# Designing a nanobody against lipid A 3-O-deacylase

The target is an archaeal protein annotated as a lipid A 3-O-deacylase, possibly a single domain of it. All structures and binding effects here come from calculation, and none is an experimental finding.

Target sequence: MRKGNIYGKIPKKLPKELFNTIISGNKIKIERIVSKKHKSPKGYWYDQNENEFVMILKGNAELTFIVNKKFKKLKMRKGNYVNIPSHLKHRVDKTSKETVWLAIFY

Starting nanobody, numbered sequentially rather than by an antibody scheme: QVQLQESGGGLVQAGGSLRLSCAASGSTFPIYEMGWYRQAPGKQRELVAVIRGGRILYADSVKGRFTISRDNAKNTVYLQMDSLRPEDTAVYYCNADLENNYNVKYWGQGTQVTVSS

Modelled complex:
């Protein structure tokens, strides 16, 4: 198990989002995500089996959810978090020049 | 060097189901991302679904009908395809990225899925 800094080891150039596993266990997974203006491709949605708690540690982002067949937007900045229940469809529509996320899957 | 082997394709009637499997071998690094793409005749290869950690991304065209899953112990990814439609007819390709090789994608040889009306 390595120790680290959530803001460390961020490459200057990221052709795609950077996902780093911090903890991977049977009941819980913790990831750091780094986005640099990356967003979900048009026509694609996340729909996953696990619940996801996600928090912004740096920068900002905009998420869109499908709730009861309607789009619901959520703007997030540093310190904001959201718990995304399993199978709640969502996408990332916007990220800043450097957005750092902490994600916990349970 | 990673080798990907798809299986489970075939001919099925509309409304039917198929389950694709893709086993990865030959890598000493963890496989970070695995997914499925498809290419219909005369069309460009398009992403169907990808799984990375606990995160799963689907194309809108397969929403509610396809389910991707992964067995990390076997380095195998699955695509459960339900309620198949003729427009799902394509060669389905497995792909993988390694944790330390994020500029290179590895591809399987493909498996044909044909959905008759």
């Amino acid at each position: 198990m390595r120790k680290g800094n959530i803001y460390g080891k961020i490459p200057k150039k990221l052709p795609k989002e950077l996902f780093n596993t911090i903890i991977s266990g049977n009941k819980i997974k913790i990831e750091r995500i780094v986005s640099k203006k990356h967003k979900s491709p048009k026509g694609y949605w996340y729909d996953q089996n696990e619940n996801e708690f996600v928090m912004i540690l740096k920068g900002n982002a905009e998420l869109t959810f499908i709730v009861n067949k309607k789009f619901k937007k959520l703007k997030m900045r540093k310190g904001n978090y959201v718990n995304i229940p399993s199978h709640l469809k969502h996408r990332v529509d916007k990220t800043s020049k450097e957005t750092v996320w902490l994600a916990i899957f349970y | 060097q990673v080798q990907l082997q798809e299986s489970g394709g075939g001919l099925v009637q509309a409304g039917g189901s198929l389950r694709l499997s893709c086993a990865a071998s030959g890598s000493t690094f963890p496989i970070y991302e695995m997914g499925w793409y498809r290419q219909a005749p005369g069309k460009q290869r398009e992403l169907v679904a990808v799984i990375r950690g606990g995160r799963i991304l689907y194309a809108d065209s397969v929403k509610g009908r396809f389910t991707i899953s992964r067995d990390n112990a076997k380095n195998t990814v699955y695509l459960q395809m339900d309620s198949l439609r003729p427009e799902d007819t394509a060669v389905y390709y497995c792909n993988a990225d390694l944790e330390n090789n994020y500029n290179v994608k590895y591809w399987g040889q493909g498996t044909q899925v044909t959905v008759s009306s």

The nanobody sits mainly on CDR2 and the neighboring framework. Its I56, Y58 and D60 form backbone hydrogen bonds with target D47, W45 and G43, while its L57 lies against target Y44, W45 and Y46. Binder R55 packs among target F19, Y46 and F105 and forms salt bridges with E31 and E52. Binder Y32 (CDR1) and R52 also touch target F19, and D97 (CDR3) pairs with target K16.

Each mutant carries swaps in the nanobody and is compared with the template, the best design so far.

## 1. R52L/L57F/A59D

R52L/L57F/A59D is predicted to bind worse than the starting design. The original residues rest on target F19 and the Y44–Y46 stretch. A bulkier ring and a new charge may fit poorly there, but the mutant has no reliable pose to confirm this.

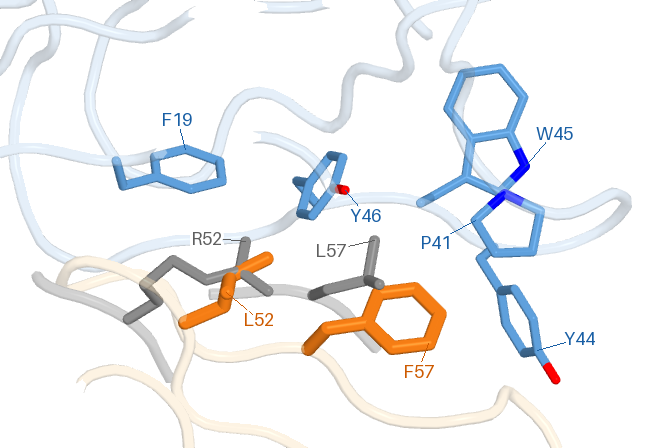
L57F and R52L near target F19 and Y44–Y46, with old side chains gray, new ones orange and target residues blue. Throughout, dashed lines are the polar contacts of just the one model drawn; only those that persist from model to model count as bonds in the text.

## 2. R52D/L57F/Y58R

The calculation disfavors R52D/L57F/Y58R. An acid replaces the long arginine against target F19, and binder position 58, which pairs with the target W45 backbone, loses its ring. The placement is uncertain. L57F recurs, but is not isolated.

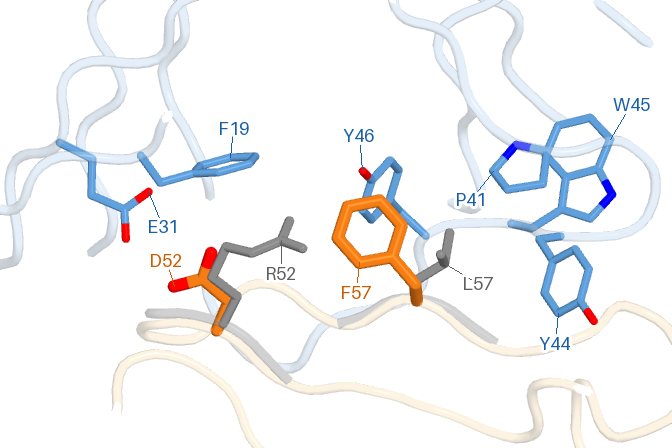
L57F and R52D, laid onto the template's pose, near target F19, E31 and Y44–Y46.

## 3. G53H/R55L/I56L

G53H/R55L/I56L is also predicted to bind worse. Binder G53 only grazes target K29 and I56 packs on Q48, whereas R55 pairs with target E31 and E52. Leucine cannot form those salt bridges, a plausible cost, though no dependable pose emerges.

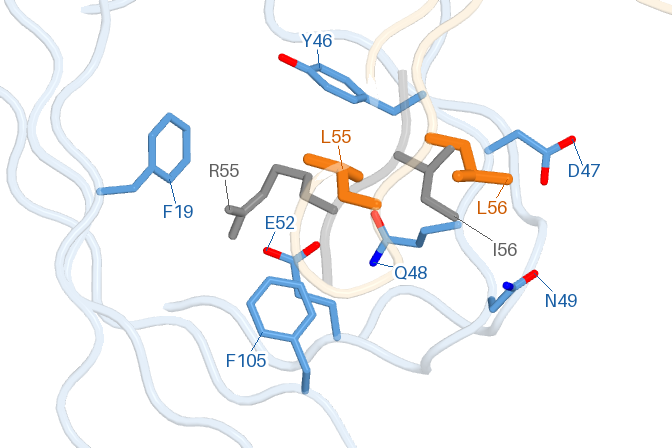
R55L and I56L near target F19, Y46, Q48 and E52.

## 4. R55Y/L57R/Y58H

R55Y/L57R/Y58H is disfavored by the calculation. It removes the charge facing the target's glutamates, puts one against its Y44–Y46 aromatics, and alters the residue paired with target W45. Without a trustworthy pose, these effects cannot be separated.

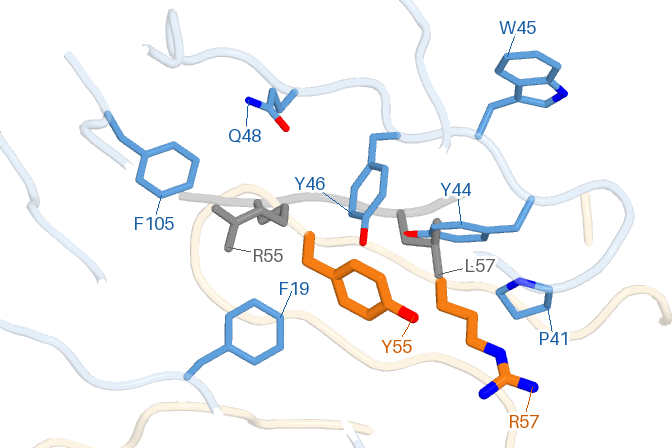
R55Y and L57R near target F19, Y44–Y46 and F105.

## 5. G54Y/I56K/N103D

G54Y/I56K/N103D is predicted to bind far better and becomes the template. Binder G54 barely reached the target, but tyrosine packs against target K29, E50 and F105. K56 keeps the backbone bond to target D47 while losing the Q48 packing, and D103 gives up a faint touch on target P15. Binder K63 also gains contact with target K89. Filling the space at 54 is the likeliest source of the gain.

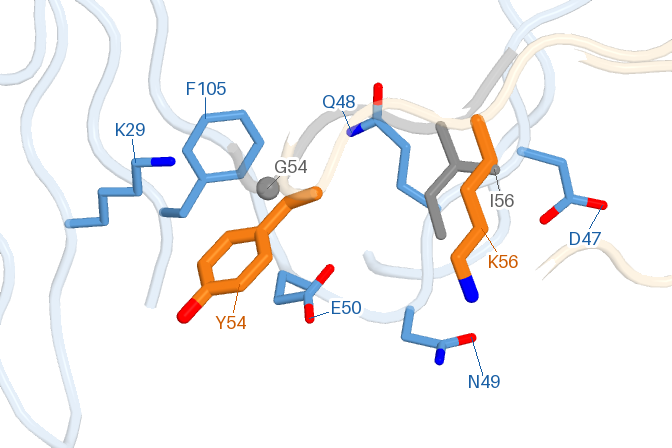
I56K and G54Y near target K29, D47, E50 and F105.

## 6. Y32I/Y54G/L57T

The calculation strongly disfavors Y32I/Y54G/L57T. It removes the rings lying against target F19 and F105 and puts a small polar residue against target P41 and Y44–Y46. Lost packing is a reasonable guess, since the pose is unresolved.

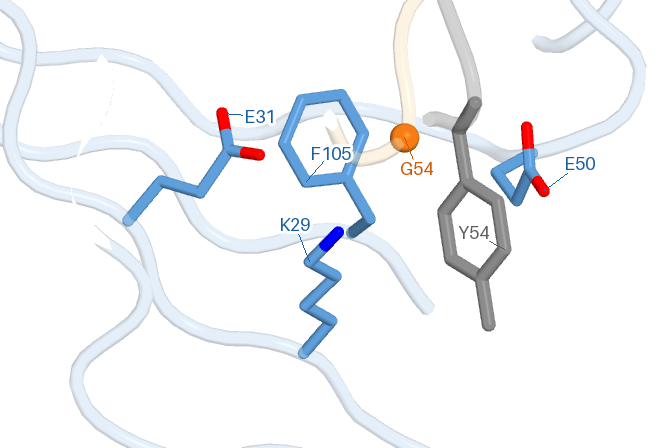
Y54G near target K29, E31, E50 and F105.

## 7. R55N/L57Y/A59Y

R55N/L57Y/A59Y is predicted to bind much worse, with no reliable placement. Asparagine lacks the reach and charge that R55 offers target E31 and E52, and the added tyrosines may crowd target Y44.

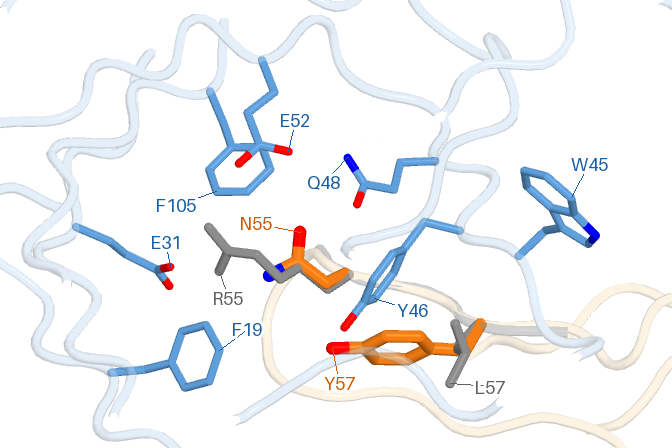
R55N and L57Y, laid onto the template's pose, near target E31, W45, Y46 and E52.

## 8. Y54I/R55L/L57V

Y54I/R55L/L57V is heavily disfavored by the calculation. All three new side chains are hydrophobic, but smaller than those that covered target K29, F105 and Y44–Y46, and none can pair with a glutamate. The pose is uncertain, but hydrophobicity alone appears insufficient.

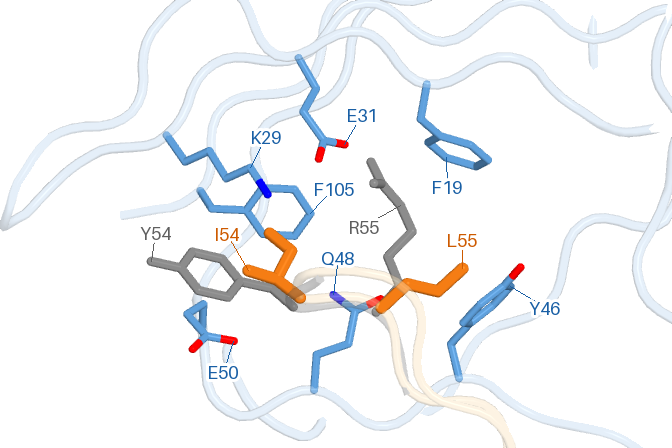
R55L and Y54I, laid onto the template's pose, near target K29, E31, Y46 and F105.

## 9. Y32D/R52V

Y32D/R52V is predicted to bind far worse. Both original residues pack on target F19. Binder D32 now makes no lasting contact and V52 only brushes the ring, so uncovering F19 from both sides probably explains the loss.

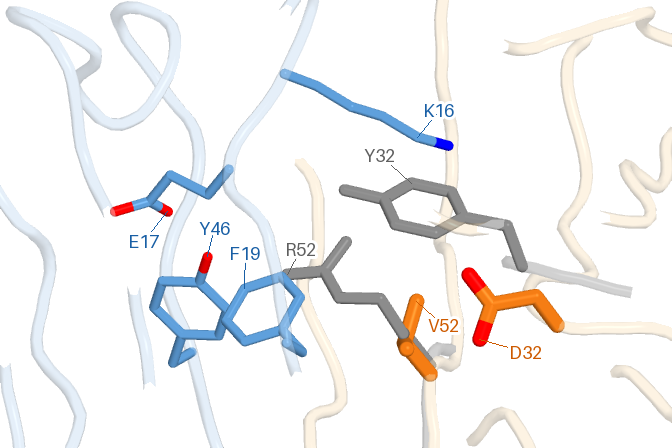
R52V and Y32D near target K16, E17, F19 and Y46.

## 10. Y32V/L57I/Y58T

The calculation strongly disfavors Y32V/L57I/Y58T and cannot place it with confidence. The template residues pack on target F19, Y44–Y46 and D47, respectively. Isoleucine branches closer to the backbone than leucine and may fit poorly at 57, though either lost tyrosine could contribute.

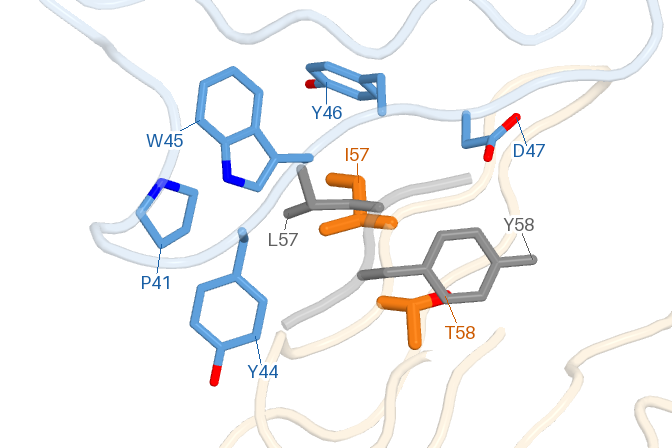
L57I and Y58T near target P41 and Y44–D47.

## 11. Y32I/Y54W/Y102V

Y32I/Y54W/Y102V is predicted to bind about as well as the template, which stays. Binder I32 loses target F19, while W54 keeps the tyrosine's contacts and adds target I28. Position 102 has no stable contact either way. A loss and a gain may cancel, and position 54 appears to accept another large aromatic.

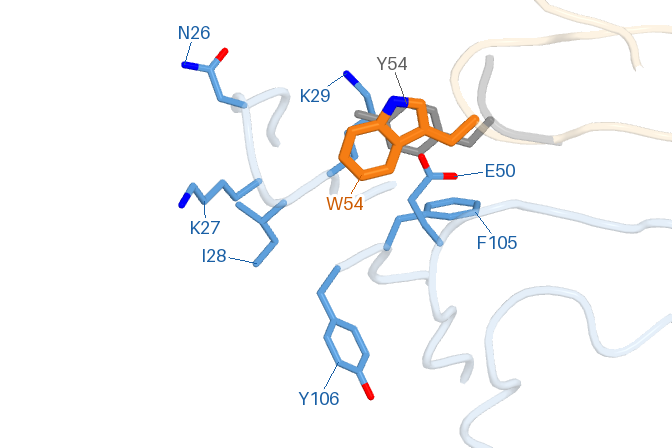
Y54W near target I28, K29, E50 and F105.

## 12. Y54I/L57F

Y54I/L57F is predicted to bind much worse. The ring against target K29, E50 and F105 disappears, and a new one faces target Y44–Y46. Both swaps have appeared in other disfavored mutants, and the unsettled pose singles out neither.

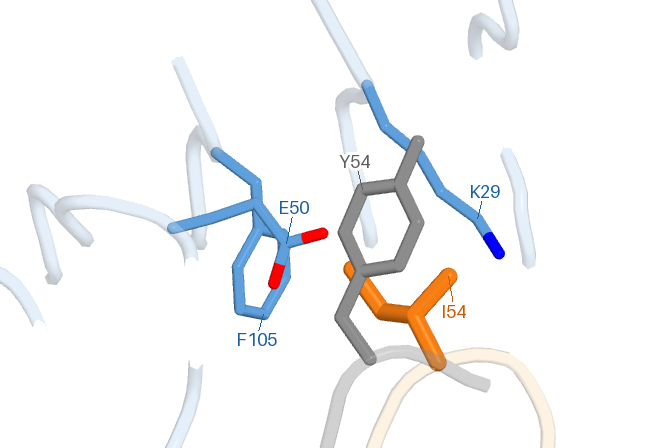
Y54I near target K29, E50 and F105.

## 13. K56M/Y102L

K56M/Y102L is favored by the calculation and becomes the template. Binder M56 retains the backbone bond to target D47. L102 makes a backbone hydrogen bond to target K16, where tyrosine had no steady contact. Leucine may let CDR3 settle closer, though methionine could share the credit.

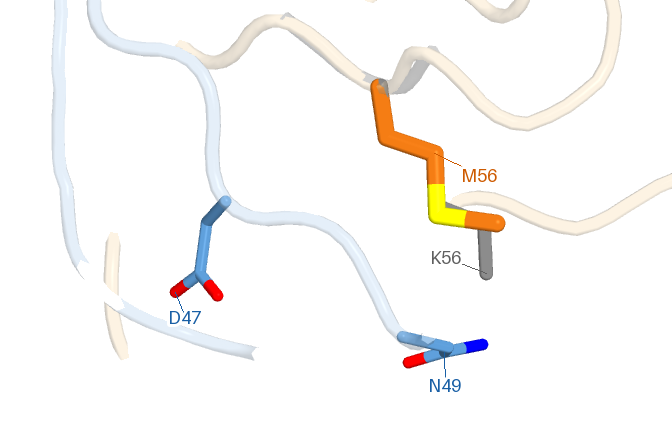
K56M near target D47 and N49.

## 14. M34W/Y54G/L102Y

M34W/Y54G/L102Y is predicted to bind far worse. Binder position 34 makes no steady contact before or after, and G54 only skims the patch that tyrosine covered. Y102 trades the backbone bond for packing on target P15 and K16. Target K16 also loses binder Y32 and L98, gains a salt bridge with binder E33, and sits near the like charge of binder K105. Both the gap at 54 and this rearrangement may hurt.

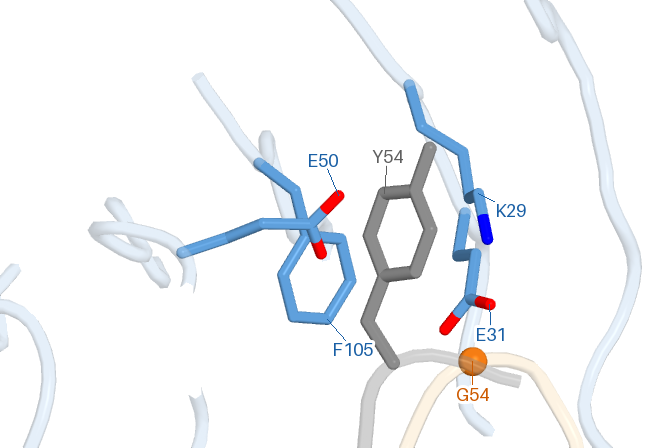
Y54G beside target K29, E31, E50 and F105.

## 15. Y32N/R52Q/D97I

Y32N/R52Q/D97I is predicted to bind better and becomes the template. Binder N32 gives up packing on target K16 and F19, keeps a hydrogen bond to the E17 backbone, adds one to the F19 backbone and touches L18. Q52 still packs on target F19 and adds a hydrogen bond to Y46. I97 keeps the packing on target K16, whose salt bridge passes to binder E33.

Binder Y54 loses target E50 but gains hydrogen bonds to S24 and E31, while R55 lets go of target F19 and E31. The new hydrogen bonds plausibly outweigh these losses.

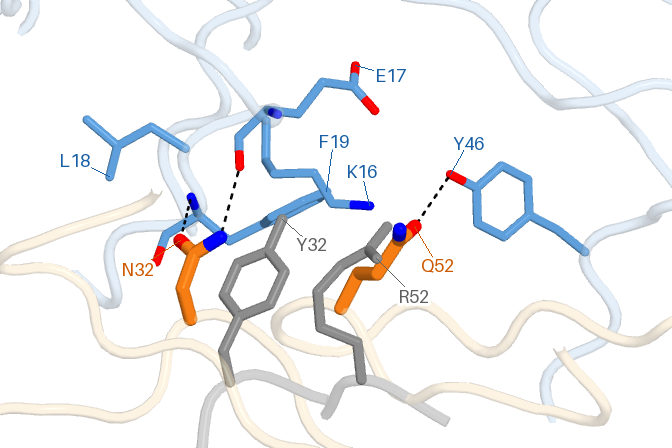
Y32N and R52Q near target K16–F19 and Y46.

## 16. L57M/Y58I/E99R

L57M/Y58I/E99R leaves predicted binding essentially unchanged, so the template stays. Binder M57 keeps leucine's contacts and extends to target S40 and P41, perhaps because its flexible chain adapts. I58 keeps the backbone bond to target W45 but loses the D47 packing. R99 exchanges a hydrogen bond to target N20 for one to the F19 backbone, and packs along L18–N20 as binder N32 leaves L18. More contacts need not mean a better design.

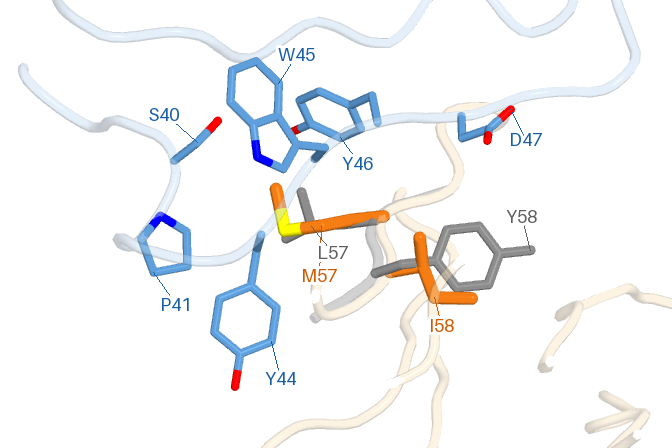
L57M and Y58I near target S40, P41 and Y44–D47.

## 17. Y58T/L102Q

Y58T/L102Q is strongly disfavored by the calculation. Binder T58 keeps its backbone bond but loses the packing on target D47. Q102 leaves target L18 and hydrogen-bonds to the K16 and E17 backbone. Binder Y54 trades its bonds to target S24 and E31 for one to T21, and R55 regains target E31 but loses I33. Reduced nonpolar contact may matter, but these changes do not clearly explain so large a drop.

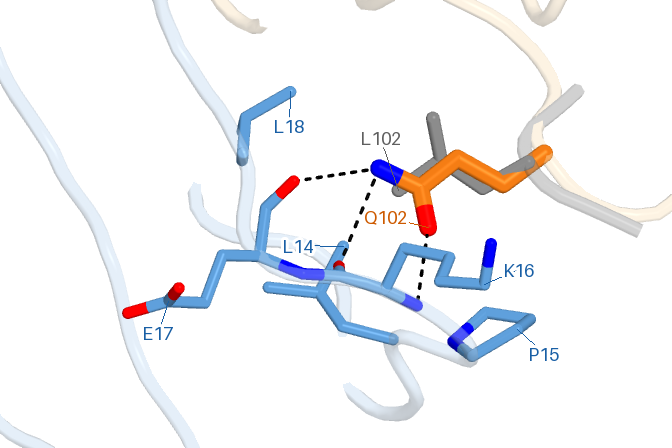
L102Q near target L14–L18.

## What the target wants

The best design is mutant 15, predicted to bind far better than the start, with a confidently modelled interface. It carries Y32N/R52Q/G54Y/I56M/D97I/Y102L/N103D.

Final sequence: QVQLQESGGGLVQAGGSLRLSCAASGSTFPINEMGWYRQAPGKQRELVAVIQGYRMLYADSVKGRFTISRDNAKNTVYLQMDSLRPEDTAVYYCNAILENNLDVKYWGQGTQVTVSS

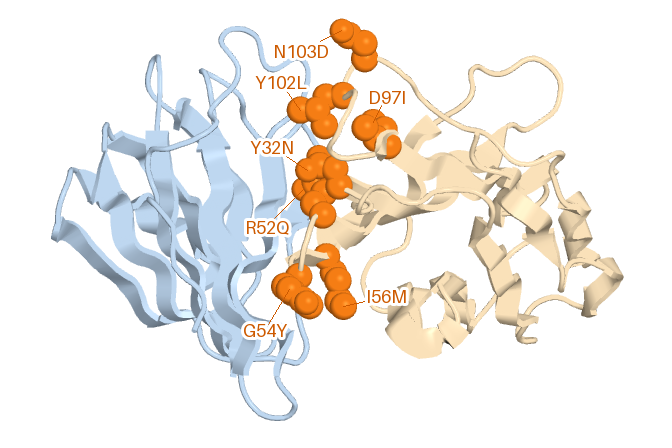
The whole final complex, with the target pale blue, the binder pale orange and side chains that differ from the start as orange spheres.

The predictions favor keeping the backbone pairing of binder 56, 58 and 60 with target D47, W45 and G43. Around it, they favor a large aromatic at binder 54 against target K29 and F105, arginine at 55 facing target E52, and leucine or methionine at 57 on target Y44–Y46. Position 56 is more permissive.

Near target P15–F19, the favored combination is neutral hydrogen-bonding residues at binder 32 and 52, nonpolar ones at 97 and 102, and E33 to pair with target K16.

The predictions argue against shrinking binder 54, removing the charge at 55, placing aromatic, charged or beta-branched residues at 57, using threonine at 58, or uncovering target F19. Because swaps always came in groups, these preferences remain inferences.